A binder for integration host factor subunit beta had to solve a mixed chemical problem: the site was a broad surface of phenylalanine, leucine and isoleucine, spread over helices and strands and interspersed with charges of both signs. The starting design was a 71-residue minibinder that met it with three helices. All structures here were computed, as was every verdict on whether a substitution strengthened, weakened or maintained binding; nothing was measured.

Target sequence: MIRSELVSALVQENPGLTLREVETIVDSFFDIIVSRLAEGGRVELRGFGAFSTRARDGRTGRNPRTGDSVPVEAKRVPHFKPGKEMRDRLNV

Starting binder, the first baseline: SNFSPRENRIIYEEGKKLLARHVVEEAKKRGVTISYEQAFKIVASLFEKLGIRPSGNMFENLIEAAFYFMQ

This is the structural model for those sequences.
């Protein structure tokens, strides 16, 4: 699915919103994810828990089909730890 | 990861609610006012359209989708 198809589908589902408004909402959604969930460090979200990142080291891997060397870039992956309120909900 | 399917579903539903609250505030900064209920409807629809399901990898998948659509 490409971005324009995503936005168009949302416009159809939300007839009270203009295309421009839907685009703004979609951009807001993705920017929050990048700024709150993807960037490094520790982020605490009240009533939910904390995100931290684990480093996944870069290395040289192999394409198993061809045997060719390929770079595997270092990346940071989110690790979610629920806070006390959220843990209480999980245990109910 | 360490969570049961039931726990992942709860985290998934609460995550959508959290994102909807933040979407209301961020959209308002950008000149668009929507209710929480409308924001939640859109967030839920985005999760479905992006194929985000309750799983140990749901947040990693969501972040990957965000980077894809912001480029």
């Amino acid at each position: 699915m490409i971005r324009s198809e995503l936005v168009s589908a949302l416009v159809q589902e939300n007839p009270g919103l203009t295309l421009r408004e839907v685009e703004t909402i979609v951009d807001s959604f993705f920017d929050i994810i990048v700024s709150r969930l993807a960037e490094g460090g520790r982020v605490e979200l009240r009533g939910f828990g904390a995100f931290s990142t684990r480093a996944r080291d870069g290395r040289t891997g192999r394409n198993p089909r061809t045997g060719d060397s390929v770079p595997v870039e270092a990346k940071r992956v989110p690790h979610f730890k629920p806070g006390k309120e959220m843990r209480d909900r999980l245990n109910v | 990861s360490n969570f049961s399917p039931r726990e992942n579903r709860i985290i998934y539903e609460e995550g959508k609610k959290l994102l909807a609250r933040h979407v209301v505030e961020e959209a308002k900064k950008r000149g668009v006012t929507i209710s929480y209920e409308q924001a939640f409807k859109i967030v839920a629809s985005l999760f479905e359209k992006l194929g985000i399901r309750p799983s140990g990898n749901m947040f990693e998948n969501l972040i990957e989708a965000a980077f894809y659509f912001m480029q």

## Step 1: Phe47

The substitution p.Phe47Asp, in helix 2, was predicted to be damaging. The binder's ring had rested against target Phe29, whereas aspartate made no lasting contact. Trading aromatic packing for a charge beside a nonpolar patch probably outweighed a new hydrogen bond from binder Glu60 to the backbone of target Phe80.

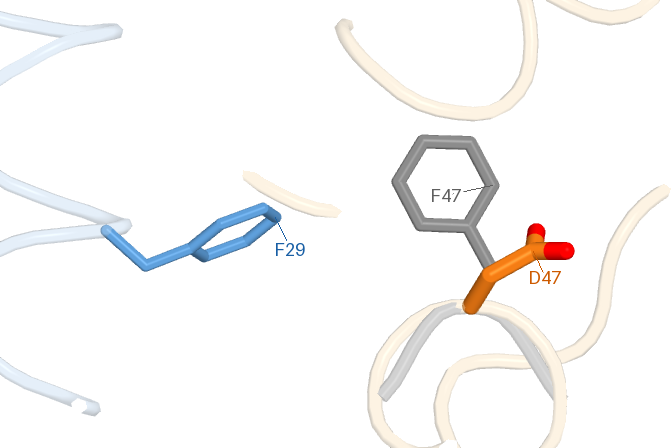
The p.Phe47Asp site beside target Phe29, with the old side chain gray, the new one orange and target residues blue. These views use one predicted model apiece and draw its polar contacts as dashes; the text counts only contacts that most of the models share.

## Step 2: Lys49

With p.Lys49Glu, also in helix 2, predicted binding was reduced. Both side chains lay against target Leu6 and Ala9, but lysine's salt bridge to target Glu13 gave way to neighbouring negative charges. Turning attraction into repulsion was the likely cost.

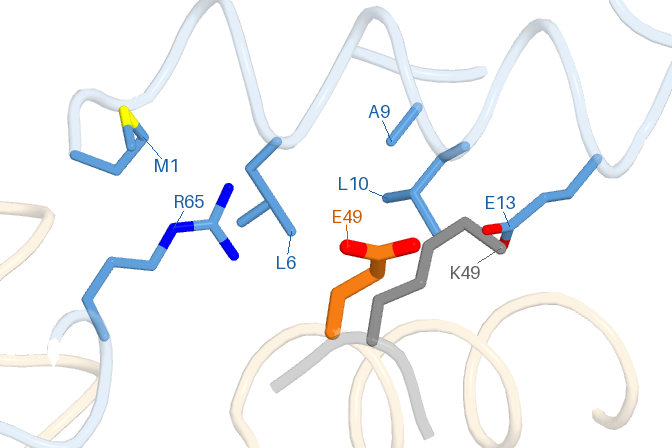
The p.Lys49Glu site with target Leu6, Ala9 and Glu13.

## Step 3: Gln38

In helix 2, p.Gln38Thr was predicted to be tolerated and was not kept. Glutamine had leaned on target Leu17, while the shorter threonine only grazed that residue and target Asn14, suggesting that the original contact contributed little.

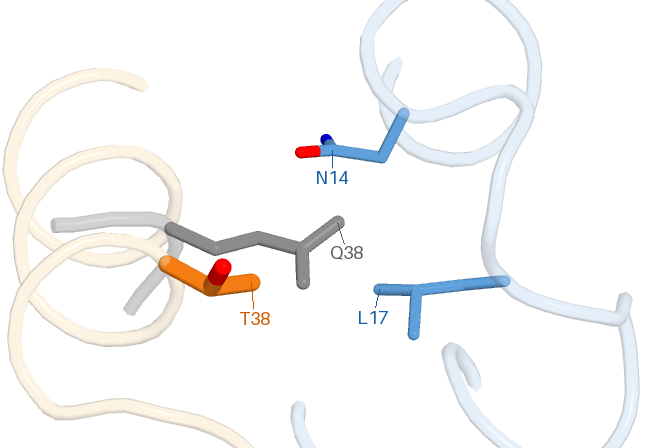
Target Asn14 and Leu17 around p.Gln38Thr.

## Step 4: Glu60

Predicted binding was unchanged by p.Glu60Ile in helix 3, so the baseline stood. Isoleucine still touched target Pro78 but gave up target Val77 and the salt bridge to target Lys75. That ion pair appeared dispensable.

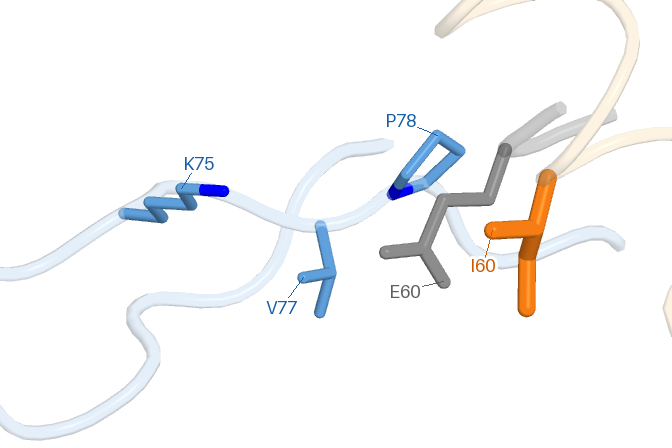
The p.Glu60Ile substitution with target Lys75, Val77 and Pro78.

## Step 5: Glu64

Further along helix 3, p.Glu64Asp was predicted to be advantageous and entered the baseline. The shorter acid lost the salt bridge to target Lys75 and found no stable partner. Elsewhere, binder Leu19 gained target Ile32, while binder Ile11 and Leu62 left target Phe48 and Phe29, respectively. These contacts did not explain the gain.

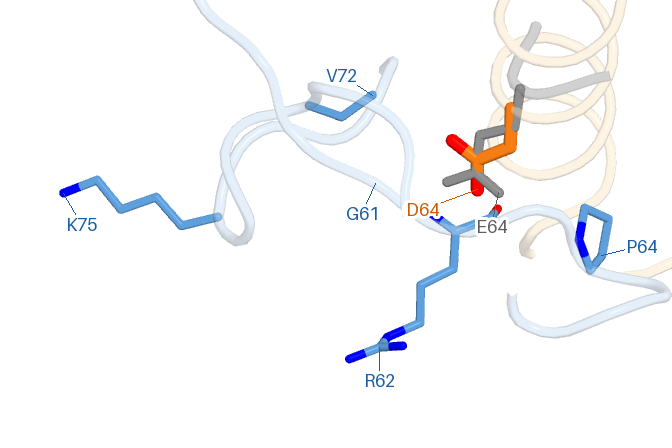
The p.Glu64Asp site with target Arg62, Val72 and Lys75.

## Step 6: Glu7

Against the new baseline, p.Glu7Gln in helix 1 left predicted binding unchanged and was set aside. Glutamine preserved the packing against target Leu90 and added a hydrogen bond to its backbone. Such a bond may merely have replaced one to water.

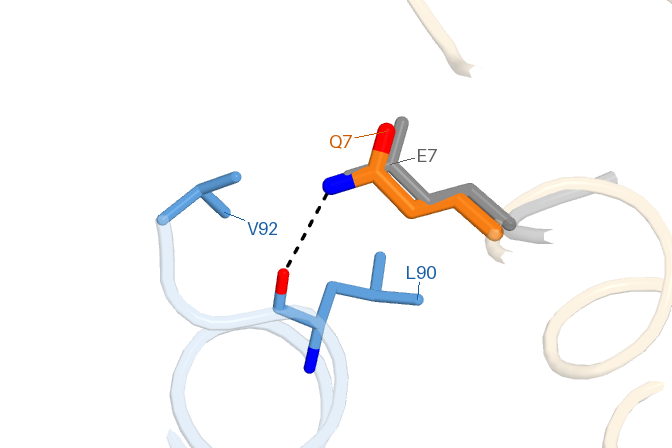
Target Leu90 and Val92 beside p.Glu7Gln.

## Step 7: Ile11

The helix 1 substitution p.Ile11Pro was expected to reduce affinity. Isoleucine had covered target Phe80 and Leu90; proline only brushed target Phe48. The binder shifted, and its Phe3, Glu7 and Ile10 also lost packing. Proline lacks the amide hydrogen that helices rely on, so it plausibly disturbed the backbone as well as removing a hydrophobic anchor.

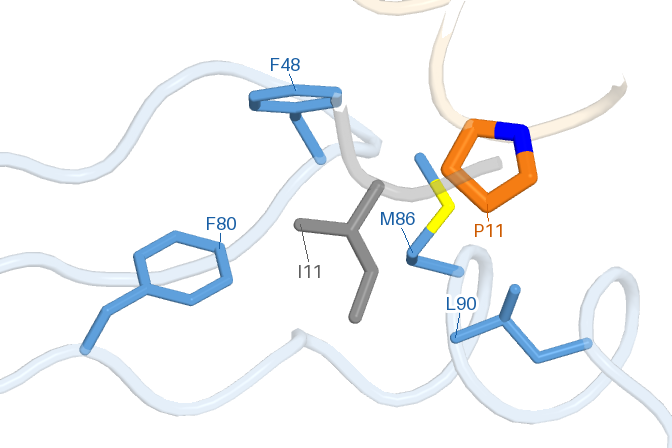
The p.Ile11Pro site among target Phe48, Phe80, Met86 and Leu90.

## Step 8: Leu62

Predicted binding was reduced by p.Leu62Trp in helix 3. Tryptophan retained leucine's contact with target Ile33 and reached target Phe29. Other contacts were exchanged: binder His22 gained target Leu45 and Arg46, but binder Glu14, Leu18 and Ile63 each lost packing. The bulky indole may have forced a poorer overall fit.

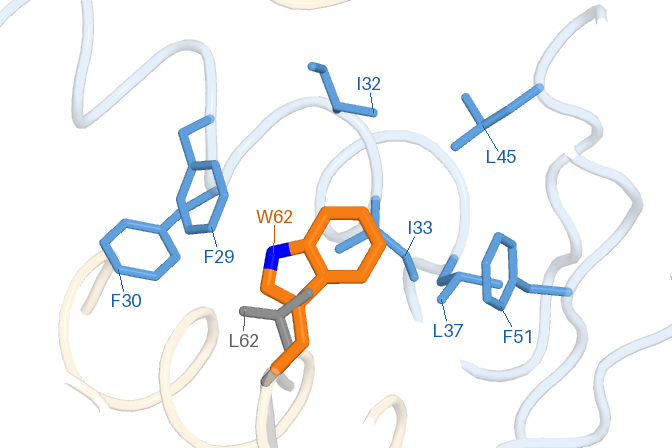
Target Phe29, Ile33 and neighbours around p.Leu62Trp.

## Step 9: Met70

At the end of helix 3, p.Met70Lys was predicted to be damaging. Like methionine, lysine lay along target Phe30, Asp31 and Val34, and it added a salt bridge to that aspartate. The pairing probably failed to repay the cost of stripping water from a charge on a largely nonpolar patch.

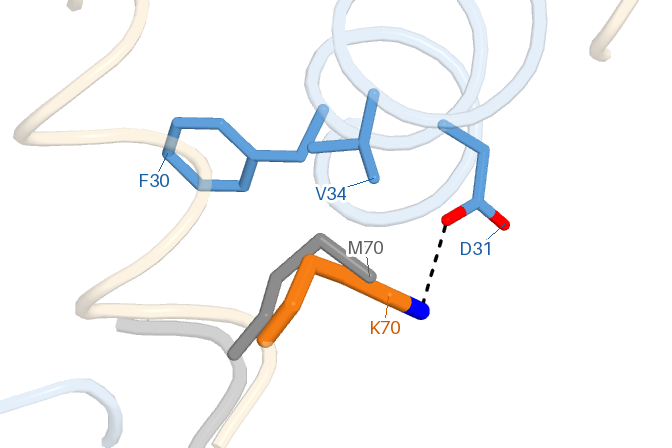
The p.Met70Lys substitution with target Phe30, Asp31 and Val34.

## Step 10: Glu26

The substitution p.Glu26Asp, in helix 1, was expected to enhance affinity and joined Asp64 in the baseline. Aspartate maintained the packing against target Ser28 and Ile32 and gained a hydrogen bond to the serine. Removing a methylene apparently put the carboxylate at a more suitable distance.

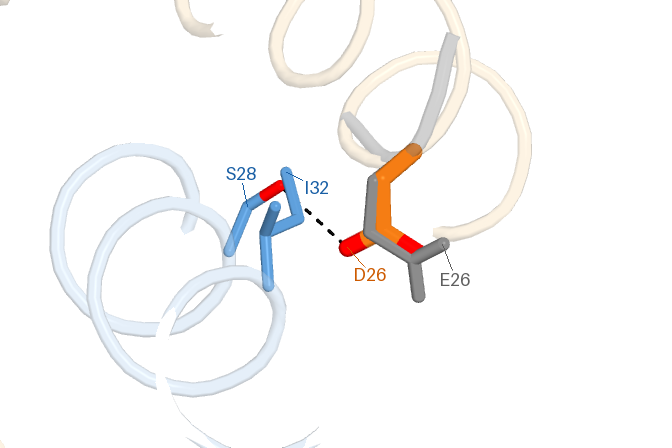
Target Ser28 and Ile32 beside p.Glu26Asp.

## Step 11: Phe69

In helix 3, p.Phe69Met was predicted to be tolerated, leaving the baseline in place. Methionine held on to target Ile2, Arg3 and Phe30, but lost target Met1 and Leu6 and the hydrogen bond from the binder backbone to target Arg3. A flexible hydrophobic side chain seemed sufficient here.

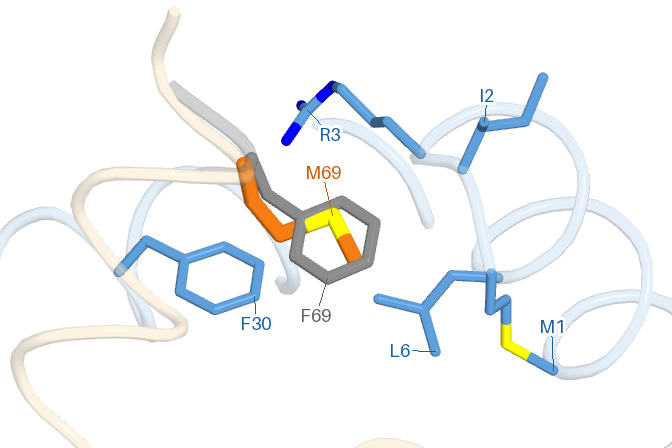
The p.Phe69Met site with target Met1, Ile2, Arg3, Leu6 and Phe30.

## Step 12: Gln71

Predicted binding was unchanged with p.Gln71Leu, which was not carried forward. Neither side chain at the binder's C terminus engaged the target consistently, which probably explained the indifference to polarity.

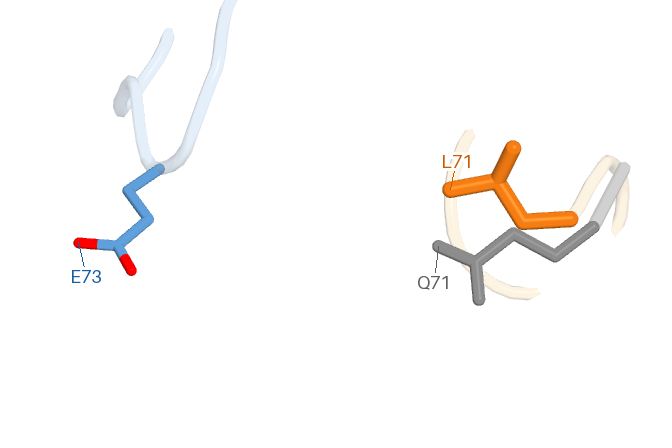
The p.Gln71Leu site with target Glu73.

## Step 13: Leu18

With p.Leu18Ala in helix 1, predicted binding was improved, and the variant became the baseline. Alanine still touched target Leu45 and Phe48. Binder Leu19 moved from target Phe29 and Ile32 to Leu45, and binder Arg21 gained a hydrogen bond to the backbone of target Arg46. The smaller residue may have let the helix settle better, even though binder Arg6 lost a hydrogen bond and binder Lys17 approached the like charge of target Arg89.

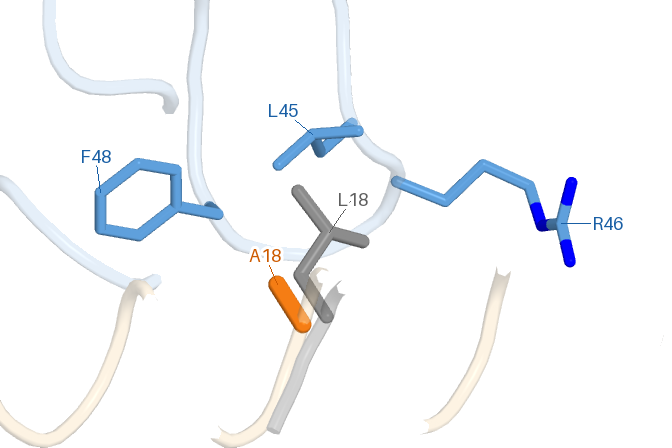
Target Leu45, Arg46 and Phe48 around p.Leu18Ala.

## Step 14: Glu14

One helical turn earlier, p.Glu14Asn was predicted to be tolerated but did not displace the baseline. Packing against target Phe48, Met86 and Arg89 persisted, and the salt bridge to that arginine became a hydrogen bond. Binder Lys17 no longer sat near the same arginine, perhaps offsetting the lost attraction.

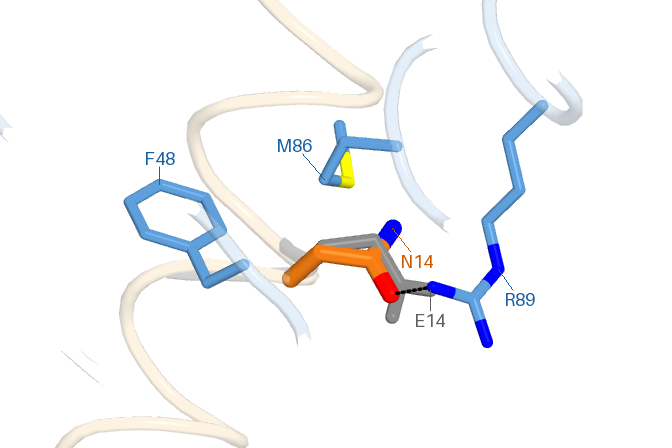
The p.Glu14Asn substitution with target Phe48, Met86 and Arg89.

## Step 15: Val23

The helix 1 substitution p.Val23Met left predicted binding unchanged, so valine stayed. Methionine kept the contact with target Phe29 and extended to target Ile25. There seemed to be room for a longer, flexible chain, but no reward for it.

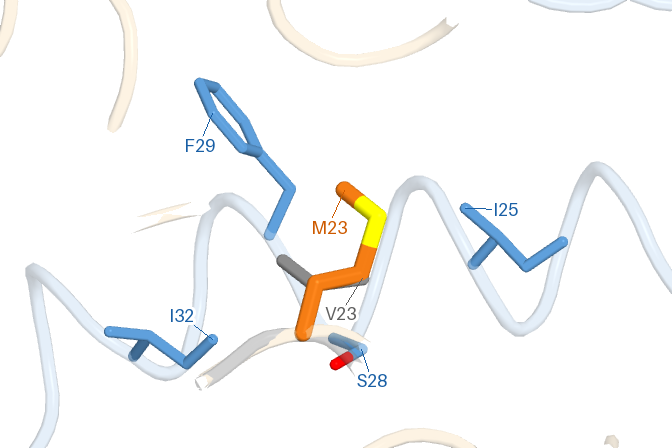
Target Ile25, Ser28, Phe29 and Ile32 around p.Val23Met.

## Step 16: Val23 again

At the same position, p.Val23Tyr was predicted to be severely damaging. Where valine had touched target Phe29, tyrosine also met target Ser28 and Ile32 and hydrogen-bonded to the Phe29 backbone. However, target Arg46 lost its backbone hydrogen bond with binder His22 and its salt bridge with binder Glu25. Unlike pliable methionine, the rigid ring probably wedged this stretch of helix out of position.

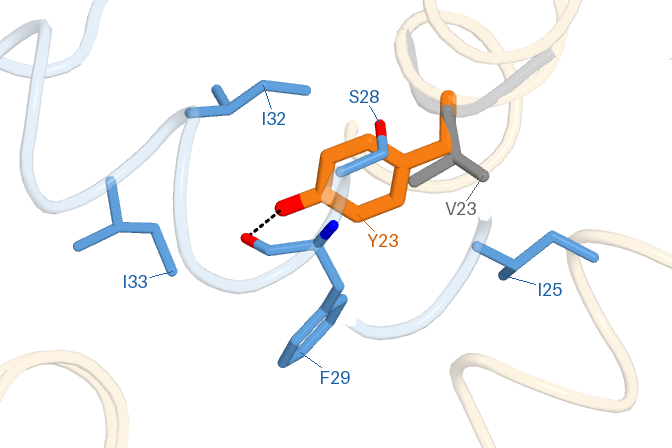
The p.Val23Tyr site with target Ser28, Phe29 and Ile32.

## The best design and its interface

The best variant was p.Leu18Ala/p.Glu26Asp/p.Glu64Asp, whose predicted binding was greatly improved over the start and whose interface was modelled with confidence.

Final binder: SNFSPRENRIIYEEGKKALARHVVEDAKKRGVTISYEQAFKIVASLFEKLGIRPSGNMFENLIDAAFYFMQ

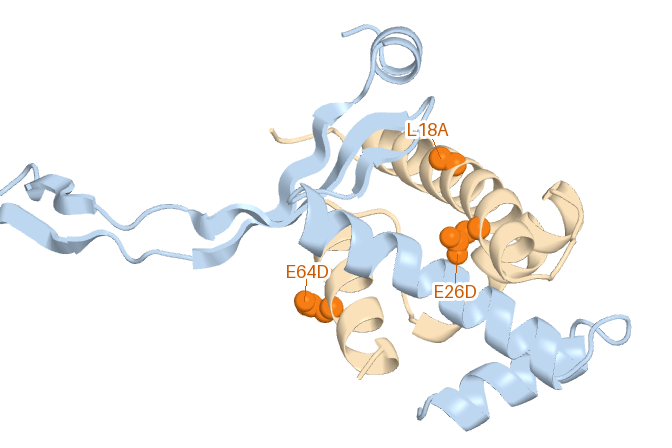
The whole final complex, with the target pale blue, the binder pale orange and the side chains that differ from the start as orange spheres.

The predictions favored a hydrophobic binding face across all three helices. Binder Val23, Phe47 and Leu62 gathered around target Phe29, binder Ile11 and Phe59 covered target Phe48 and Phe80, and binder Phe69 and Met70 met target Phe30. Size mattered within that face: alanine outranked leucine at binder position 18, leucine outranked tryptophan at 62, and methionine was an acceptable alternative at 23 and 69.

Among polar binder positions, the predictions favored lysine at 49 opposite target Glu13, aspartate at 26 beside target Ser28 and, for unclear reasons, aspartate at 64. Positions 7, 14, 38, 60 and 71 accepted the replacements tried. The changes to avoid, by these predictions, were proline at 11, charges on the nonpolar contacts at 47 and 70, an acid facing target Glu13, and large rings at 23 and 62, even when those rings touched more of the target.